# Sequence variants of a minibinder against a RES domain-containing protein

The target is a RES domain-containing protein from Flavobacteriaceae.

Target sequence: MNIYRIAKTKYINDLSGEGARLYGGRWNKKGTAVIYFSEHLSLCVLEMLTRLDYEDLSEGFMFLEAEIPSSLLSHLPNPEKVSLFWRNNPPISNTQEYSSNFLLEKNSLGFSIPSAVLPNERNIILNPFHKDFSSFKILQTGTLELDARIYN

Starting binder sequence: MSERERDAILYEEYEALFEMANGMLVIIDALLQAAMASGDEEEVRELEKVAEAVSAFRRFNWKQMKRLERRERRR

A model of the two together, with the target as the first chain:
Amino acid sequence: MNIYRIAKTKYINDLSGEGARLYGGRWNKKGTAVIYFSEHLSLCVLEMLTRLDYEDLSEGFMFLEAEIPSSLLSHLPNPEKVSLFWRNNPPISNTQEYSSNFLLEKNSLGFSIPSAVLPNERNIILNPFHKDFSSFKILQTGTLELDARIYN
Amino acid sequence: MSERERDAILYEEYEALFEMANGMLVIIDALLQAAMASGDEEEVRELEKVAEAVSAFRRFNWKQMKRLERRERRR
Repeated sequence: MNIYRIAKTKYINDLSGEGARLYGGRWNKKGTAVIYFSEHLSLCVLEMLTRLDYEDLSEGFMFLEAEIPSSLLSHLPNPEKVSLFWRNNPPISNTQEYSSNFLLEKNSLGFSIPSAVLPNERNIILNPFHKDFSSFKILQTGTLELDARIYN
Repeated sequence: MSERERDAILYEEYEALFEMANGMLVIIDALLQAAMASGDEEEVRELEKVAEAVSAFRRFNWKQMKRLERRERRR
């Protein structure tokens, strides 16, 4: 399956999960290294737009398109089983703790989950230190070029 | 006391309140799931109102933390 990521130019090739490790995310605790992807590049854009108030946008963004065998991913069909507040902002501890328990205890490459931004579509969270991460294949990277009206 | 020192104290206070609200939401989540499983519709409605209030309080404290972080970054 194809998966997508957006990052600033200097970070787009950084597959260490250091950013998520330092700051945490919806599906990882601070201290746990993961990488967030989306199943569609347009979903990456929507996710980025929810964070514009946080970031200095003077630097350009790039996209990364990659391929991973979908058979290596676990599927979380209903995040409400983890928490009824799974879409809250900022993220709550229940969803962050789920990833730590899941990735460590199940020894999984990663999992697919609905997006809190657009739940009809899915995000993919990968453990970059898993043995099966060798199956992750970069197909291309490129400059993210959006219509200026998106930025206001 | 300097403005920076006052901001650091305020940040710690807002952070403590944010973490307390996190703990409350974890418990409310469990109570809501139990009330839903038992079919107690009135308790569900009451707990949803409490959850909304705690979520708003949690968000407020988080916003104060971010405001203080932005001030420190601009120093």

All structures and outcomes are computed rather than measured, with the effect of each edit inferred from a predicted model of the complex.

## Trial 1: L32V

L32V scores below the starting design, which remains the working design. Leu32, on the binder's first helix, rests against target Leu84, and valine keeps that contact. The shorter, β-branched side chain may cover this hydrophobic surface less fully or suit the helix less well.

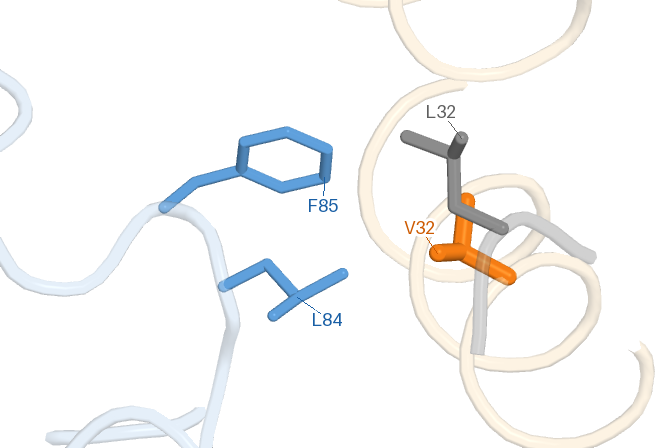
L32V near target Leu84 and Phe85, with the old side chain in gray, the new one in orange and target residues in blue. Throughout, dashed lines are the polar contacts of just the one model drawn; the text follows the consensus of the predictions, so the two can differ.

## Trial 2: I28W, D29G and R58D

With I28W, D29G and R58D together, predicted binding is far weaker. In the working design, binder Ile28 lies against target Phe85, Asp29 hydrogen-bonds to target Ser83 and the Leu84 backbone, and Arg58, on the second helix, bonds to the backbone of target Pro90 and Pro91. The variant cannot be placed reliably on the target, and the loss cannot be assigned to any one edit.

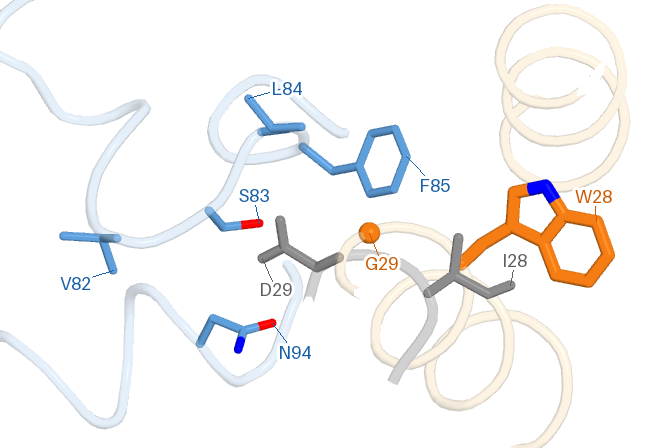
D29G and I28W beside target Ser83, Leu84 and Phe85.

## Trial 3: Q33R

Q33R is predicted to boost binding and enters the working design. Like the glutamine it replaces, binder Arg33 sits against target Leu84, but it also hydrogen-bonds to the backbone of target Glu80. Nearby, binder Asp29 gains packing with target Leu84. Arginine's length probably lets it reach a backbone carbonyl while its aliphatic stem stays on the leucine.

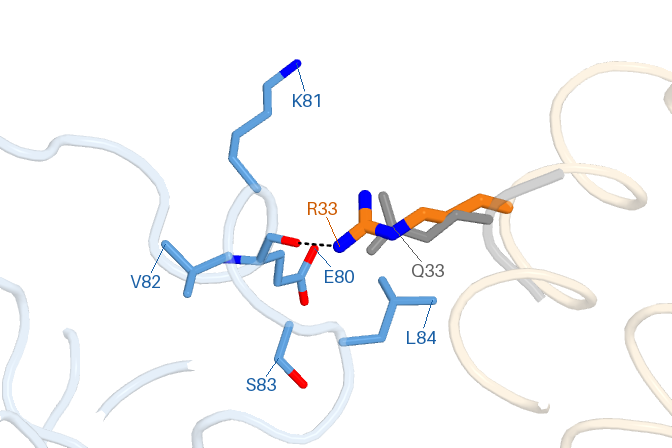
Q33R alongside target residues Glu80 through Leu84.

## Trial 4: L32Y

L32Y is computed to be strongly unfavorable. Binder Leu32 now touches both Leu84 and Phe85 of the target, whereas tyrosine retains only Leu84. Binder Met36 also loses its contact with target Leu84. The larger, rigid ring appears to fit poorly, and together with the valine result this suggests a site matched to the shape of leucine.

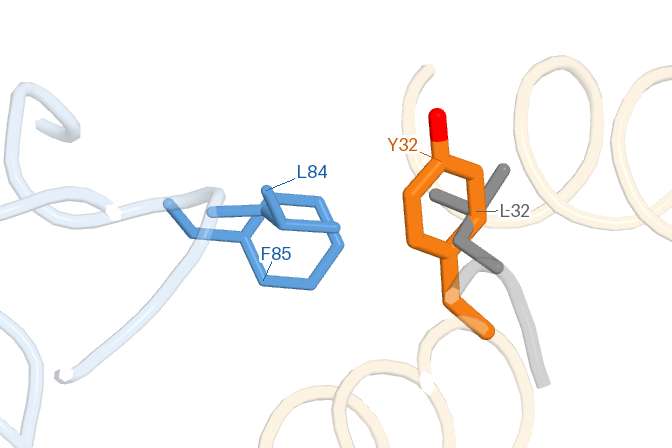
L32Y next to target Leu84 and Phe85.

## Trial 5: I28W, D29N and L32F

The combination of I28W, D29N and L32F scores far below the working design. All three original side chains meet target Phe85, and binder Asp29 and Leu32 also meet target Leu84. Adding large rings while removing a charge may crowd and disturb this patch, but the modelled complex is too uncertain to show how.

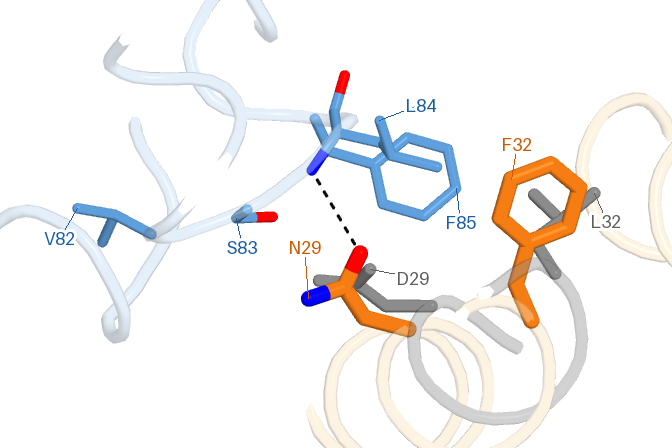
D29N and L32F with target residues Val82 through Phe85.

## Trial 6: R59V

Predicted binding is weaker with R59V. Arginine and valine alike only graze target Asn89, so the visible changes lie elsewhere. Binder Ser55 loses its hydrogen bond to target Asn88 and Asp29 its packing with target Leu84, although Arg33 picks up a contact with target Lys81. The effect may be indirect, through a small shift in how the binder sits.

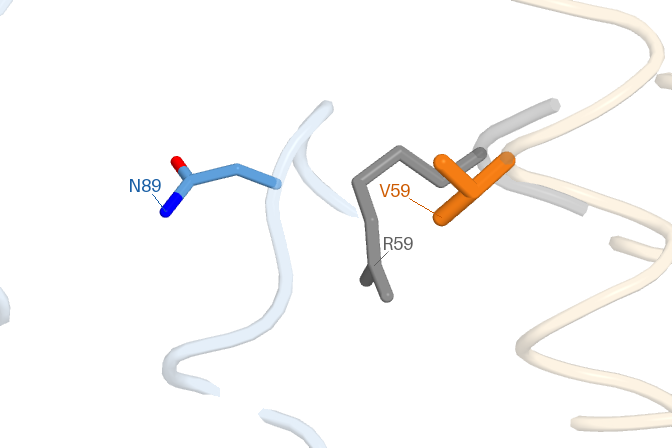
R59V near target Asn89.

## Trial 7: F18W, V26L and S55L

F18W, V26L and S55L are together predicted to diminish binding sharply. Binder Phe18 rests on target Pro90, which tryptophan hardly reaches. Position 26 stays in marginal contact with target Asn94, and binder Leu55 trades the serine's hydrogen bond to target Asn88 for packing against Phe85 and Asn88. Poorer cover of the proline and the missing polar contact are both plausible causes.

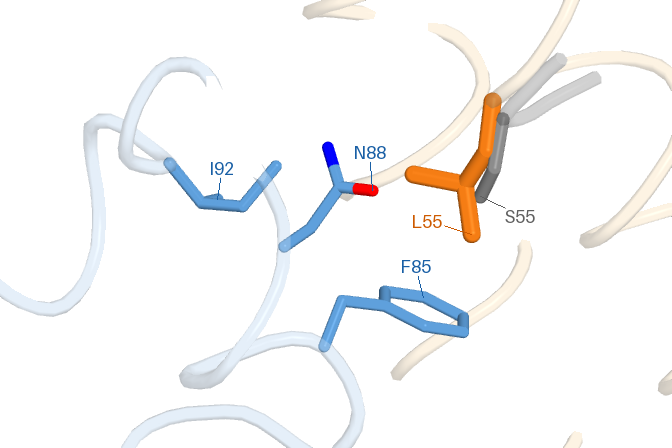
S55L among target Phe85, Asn88 and Ile92.

## Trial 8: I28V, R58L and W62P

The variant carrying I28V, R58L and W62P scores below the working design. Binder position 28 loses steady contact with target Phe85, as does position 62 with target Pro90. Binder Leu58 still meets Pro90 but cannot make arginine's hydrogen bonds, and proline may distort the second helix. New hydrogen bonds from binder Asn22 to target Pro91 and Ser93 apparently do not compensate.

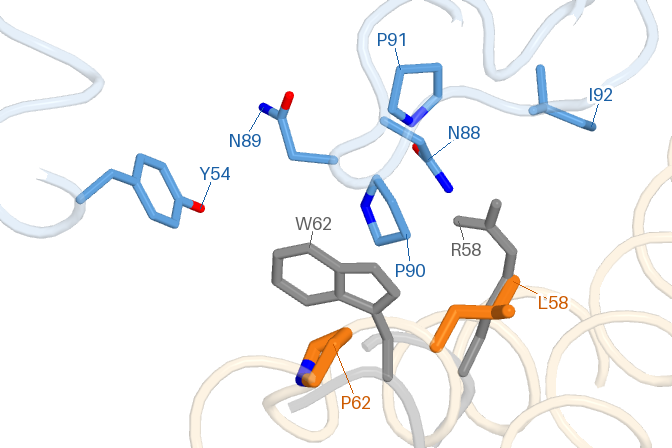
R58L and W62P with target Tyr54 and residues Asn88 through Ile92.

## Trial 9: D29S, L32I and R33L

Combining D29S, L32I and R33L is computed to be highly unfavorable. The original binder residues surround target Leu84, with Asp29 bonding to its backbone and Arg33 to that of target Glu80. A leucine side chain cannot supply the latter bond, but no dependable arrangement of the complex emerges, so the new contacts are unknown.

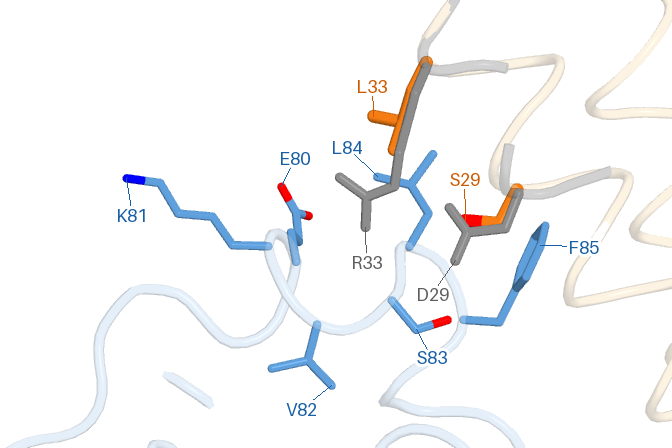
D29S and R33L beside target residues Glu80 through Phe85.

## Trial 10: D29V

D29V alone makes predicted binding much weaker. Binder Asp29 nestles against target Ser83, Leu84 and Phe85, hydrogen-bonding to the serine and to the leucine's backbone. With valine, the binder has no well-defined position on the target. A nonpolar side chain cannot accept hydrogen bonds, which probably deprives the binder of an anchor on this loop.

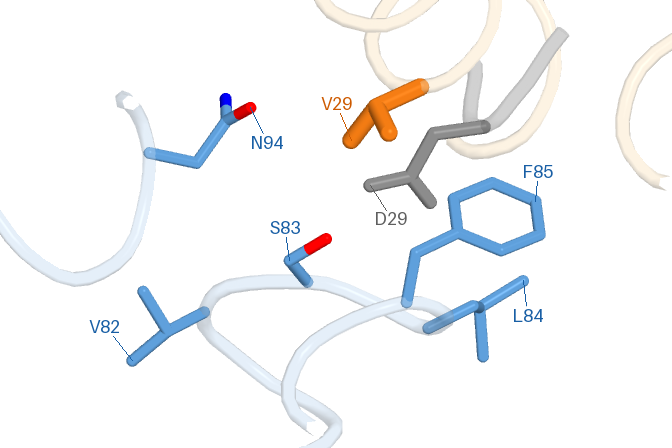
D29V near target Ser83, Leu84, Phe85 and Asn94.

## Trial 11: R33W

R33W is predicted to diminish binding. Tryptophan preserves the contact with target Leu84 but gives up the hydrogen bond to the backbone of target Glu80. Glutamine also lacks this bond and also scores below arginine, supporting the idea that polar reach matters more here than bulk.

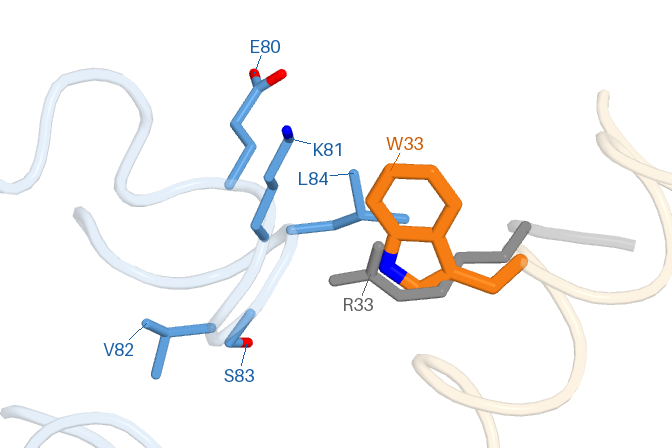
R33W alongside target residues Glu80 through Leu84.

## Trial 12: D29A, L32M and R58K

Together, D29A, L32M and R58K score far below the working design. Binder Ala29 keeps only a contact with target Phe85, while Met32 preserves leucine's contacts and Lys58 preserves arginine's, adding a hydrogen bond to target Asn88. Elsewhere, binder Leu25 and Val26 reach target Ile92, Trp62 reaches target Leu52, and Met36 leaves target Leu84. Losing the aspartate is the likeliest cause given D29V, though this trial does not isolate it.

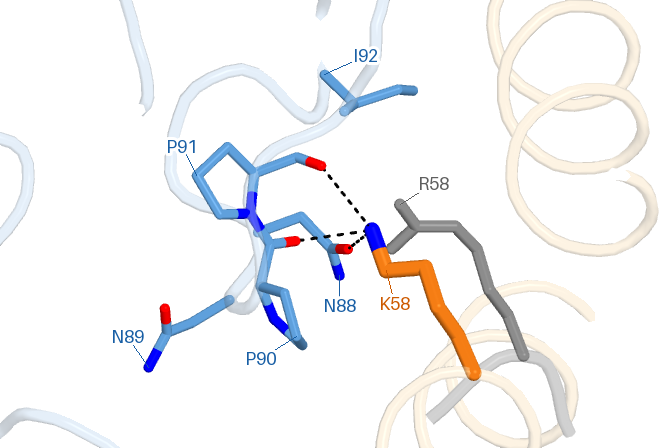
R58K beside target residues Asn88 through Ile92.

## Trial 13: D29S

On its own, D29S is computed to be strongly unfavorable. Aspartate's contacts with target Ser83, Leu84 and Phe85 give way to a complex that cannot be modelled with confidence. Serine can hydrogen-bond, so polarity alone seems insufficient, and the length or charge of aspartate probably matters. This edit could by itself account for the outcome of trial 9.

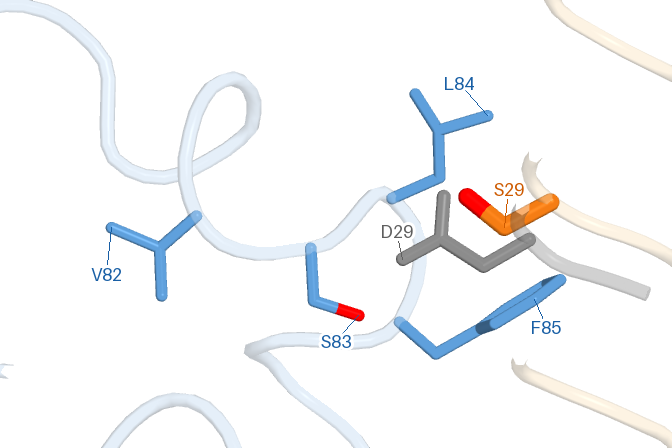
D29S with target residues Val82 through Phe85.

## Trial 14: E19N

E19N leaves predicted binding essentially unchanged and is not carried forward. Neither glutamate nor asparagine at this first-helix position makes a lasting contact with the target, consistent with a site outside the interface.

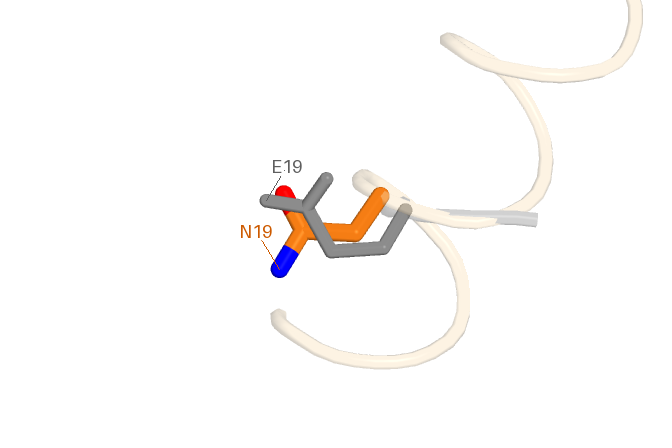
E19N, with no target residue close enough to be drawn.

## Trial 15: S55N

S55N scores about level with the working design, which keeps serine. Binder Asn55 maintains the hydrogen bond to target Asn88 and adds packing against it. Binder Arg59 gains a bond to the backbone of target Asn89, while Asp29 loses its bond to target Ser83. These changes may offset one another, and either small polar residue seems adequate.

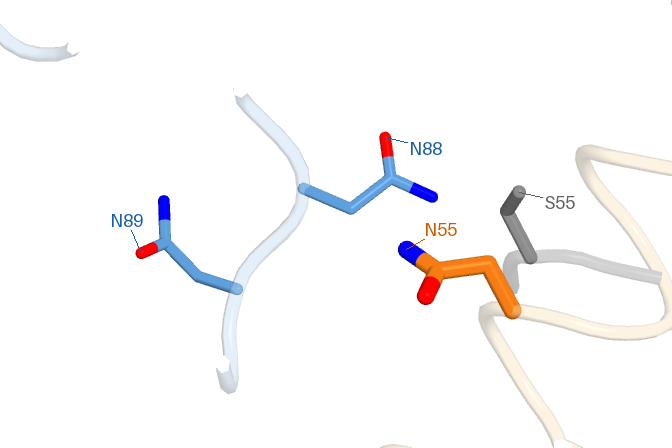
S55N next to target Asn88 and Asn89.

## Trial 16: L25D, V26I and R58E

Predicted binding is far weaker with L25D, V26I and R58E. Beforehand, binder Leu25 covers target Phe85, Val26 brushes target Asn94, and Arg58 bonds to the backbone of target Pro90 and Pro91. The variant's placement is unresolved. A carboxylate would be expected to suit neither the aromatic ring nor the backbone carbonyls, but the individual effects cannot be separated.

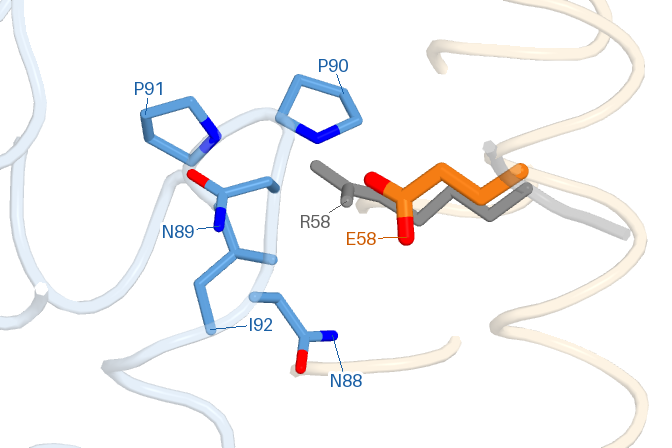
R58E near target residues Asn88 through Ile92.

## Trial 17: V26F, E46F and R58H

V26F, E46F and R58H jointly score above the working design, and all three are carried forward. Binder Phe26 lies against target Asn94, which valine scarcely reaches, while position 46 has no stable target contact before or after. Binder His58 stays on target Pro90 without arginine's backbone bonds.

Elsewhere, binder Asn22 gains hydrogen bonds to the side chain and backbone of target Ser93, Arg59 bonds to the backbone of target Asn89, and Asp29 releases its bond to target Ser83. The added packing and rearranged bonds may explain the gain, but no single edit can be credited. Binder Asn22 also engages target Ser93 in trial 8, hinting that a shorter residue at position 58 permits this arrangement.

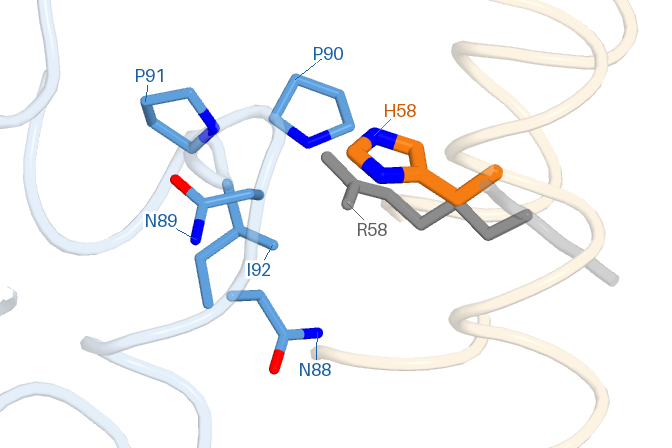
R58H with target residues Asn88 through Ile92.

## Trial 18: N22D

N22D is computed to be favorable and joins the working design. Binder Asp22 keeps asparagine's hydrogen bonds to the side chain and backbone of target Ser93, and its packing moves from target Ile92 to Ser93. A charged carboxylate is probably a better acceptor for the serine's hydroxyl and backbone NH, particularly at the start of a target helix, where negative charge is often stabilizing.

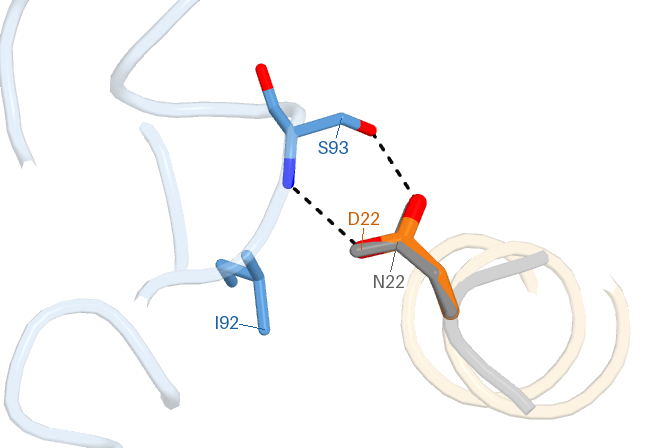
N22D beside target Ile92 and Ser93.

## Final design: N22D, V26F, Q33R, E46F and R58H

The best design of the series carries the edits from trials 3, 17 and 18. It scores far above the starting design, and its interface is predicted with confidence.

Final binder sequence: MSERERDAILYEEYEALFEMADGMLFIIDALLRAAMASGDEEEVRFLEKVAEAVSAFHRFNWKQMKRLERRERRR

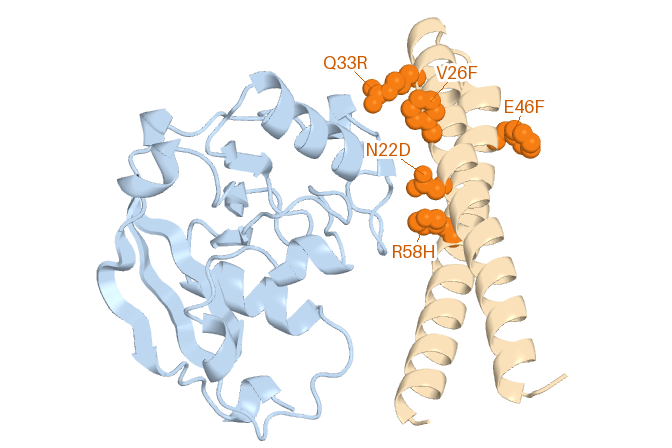
The final complex, with the target in pale blue, the binder in pale orange and side chains that differ from the start as orange spheres.

## What the predictions favor against this target

Around target Leu84 and Phe85, the predictions favor an aspartate set among aliphatic side chains. Binder Leu25, Ile28, Leu32 and Ala51 cover the phenylalanine, while Asp29 bonds to the backbone of target Leu84. Every variant lacking Asp29 scores far lower, although its bond to target Ser83 appears dispensable. Position 32 prefers leucine to valine or tyrosine, and position 33 prefers arginine, which reaches the backbone of target Glu80.

Along the target loop from Asn88 to Pro91, the favored design surrounds Pro90 with the rings of binder Phe18, His58 and Trp62, although none of these positions is varied alone. Serine or asparagine at position 55 pairs with target Asn88. At position 59, arginine is preferred to valine and, in the final design, bonds to the backbone of target Asn89. Farther along, target Ser93 favors aspartate over asparagine at binder position 22, and target Asn94 accommodates binder Phe26, whose separate contribution is untested. Nothing in the contacts suggests a role for binder Phe46.

The predictions argue most directly against replacing binder Asp29, moving to a smaller or aromatic residue at position 32, and giving up the arginines at 33 and 59. On the weaker evidence of combined edits, they also discourage acidic residues at 25 and 58, tryptophan at 18 and 28, leucine at 55 and proline at 62.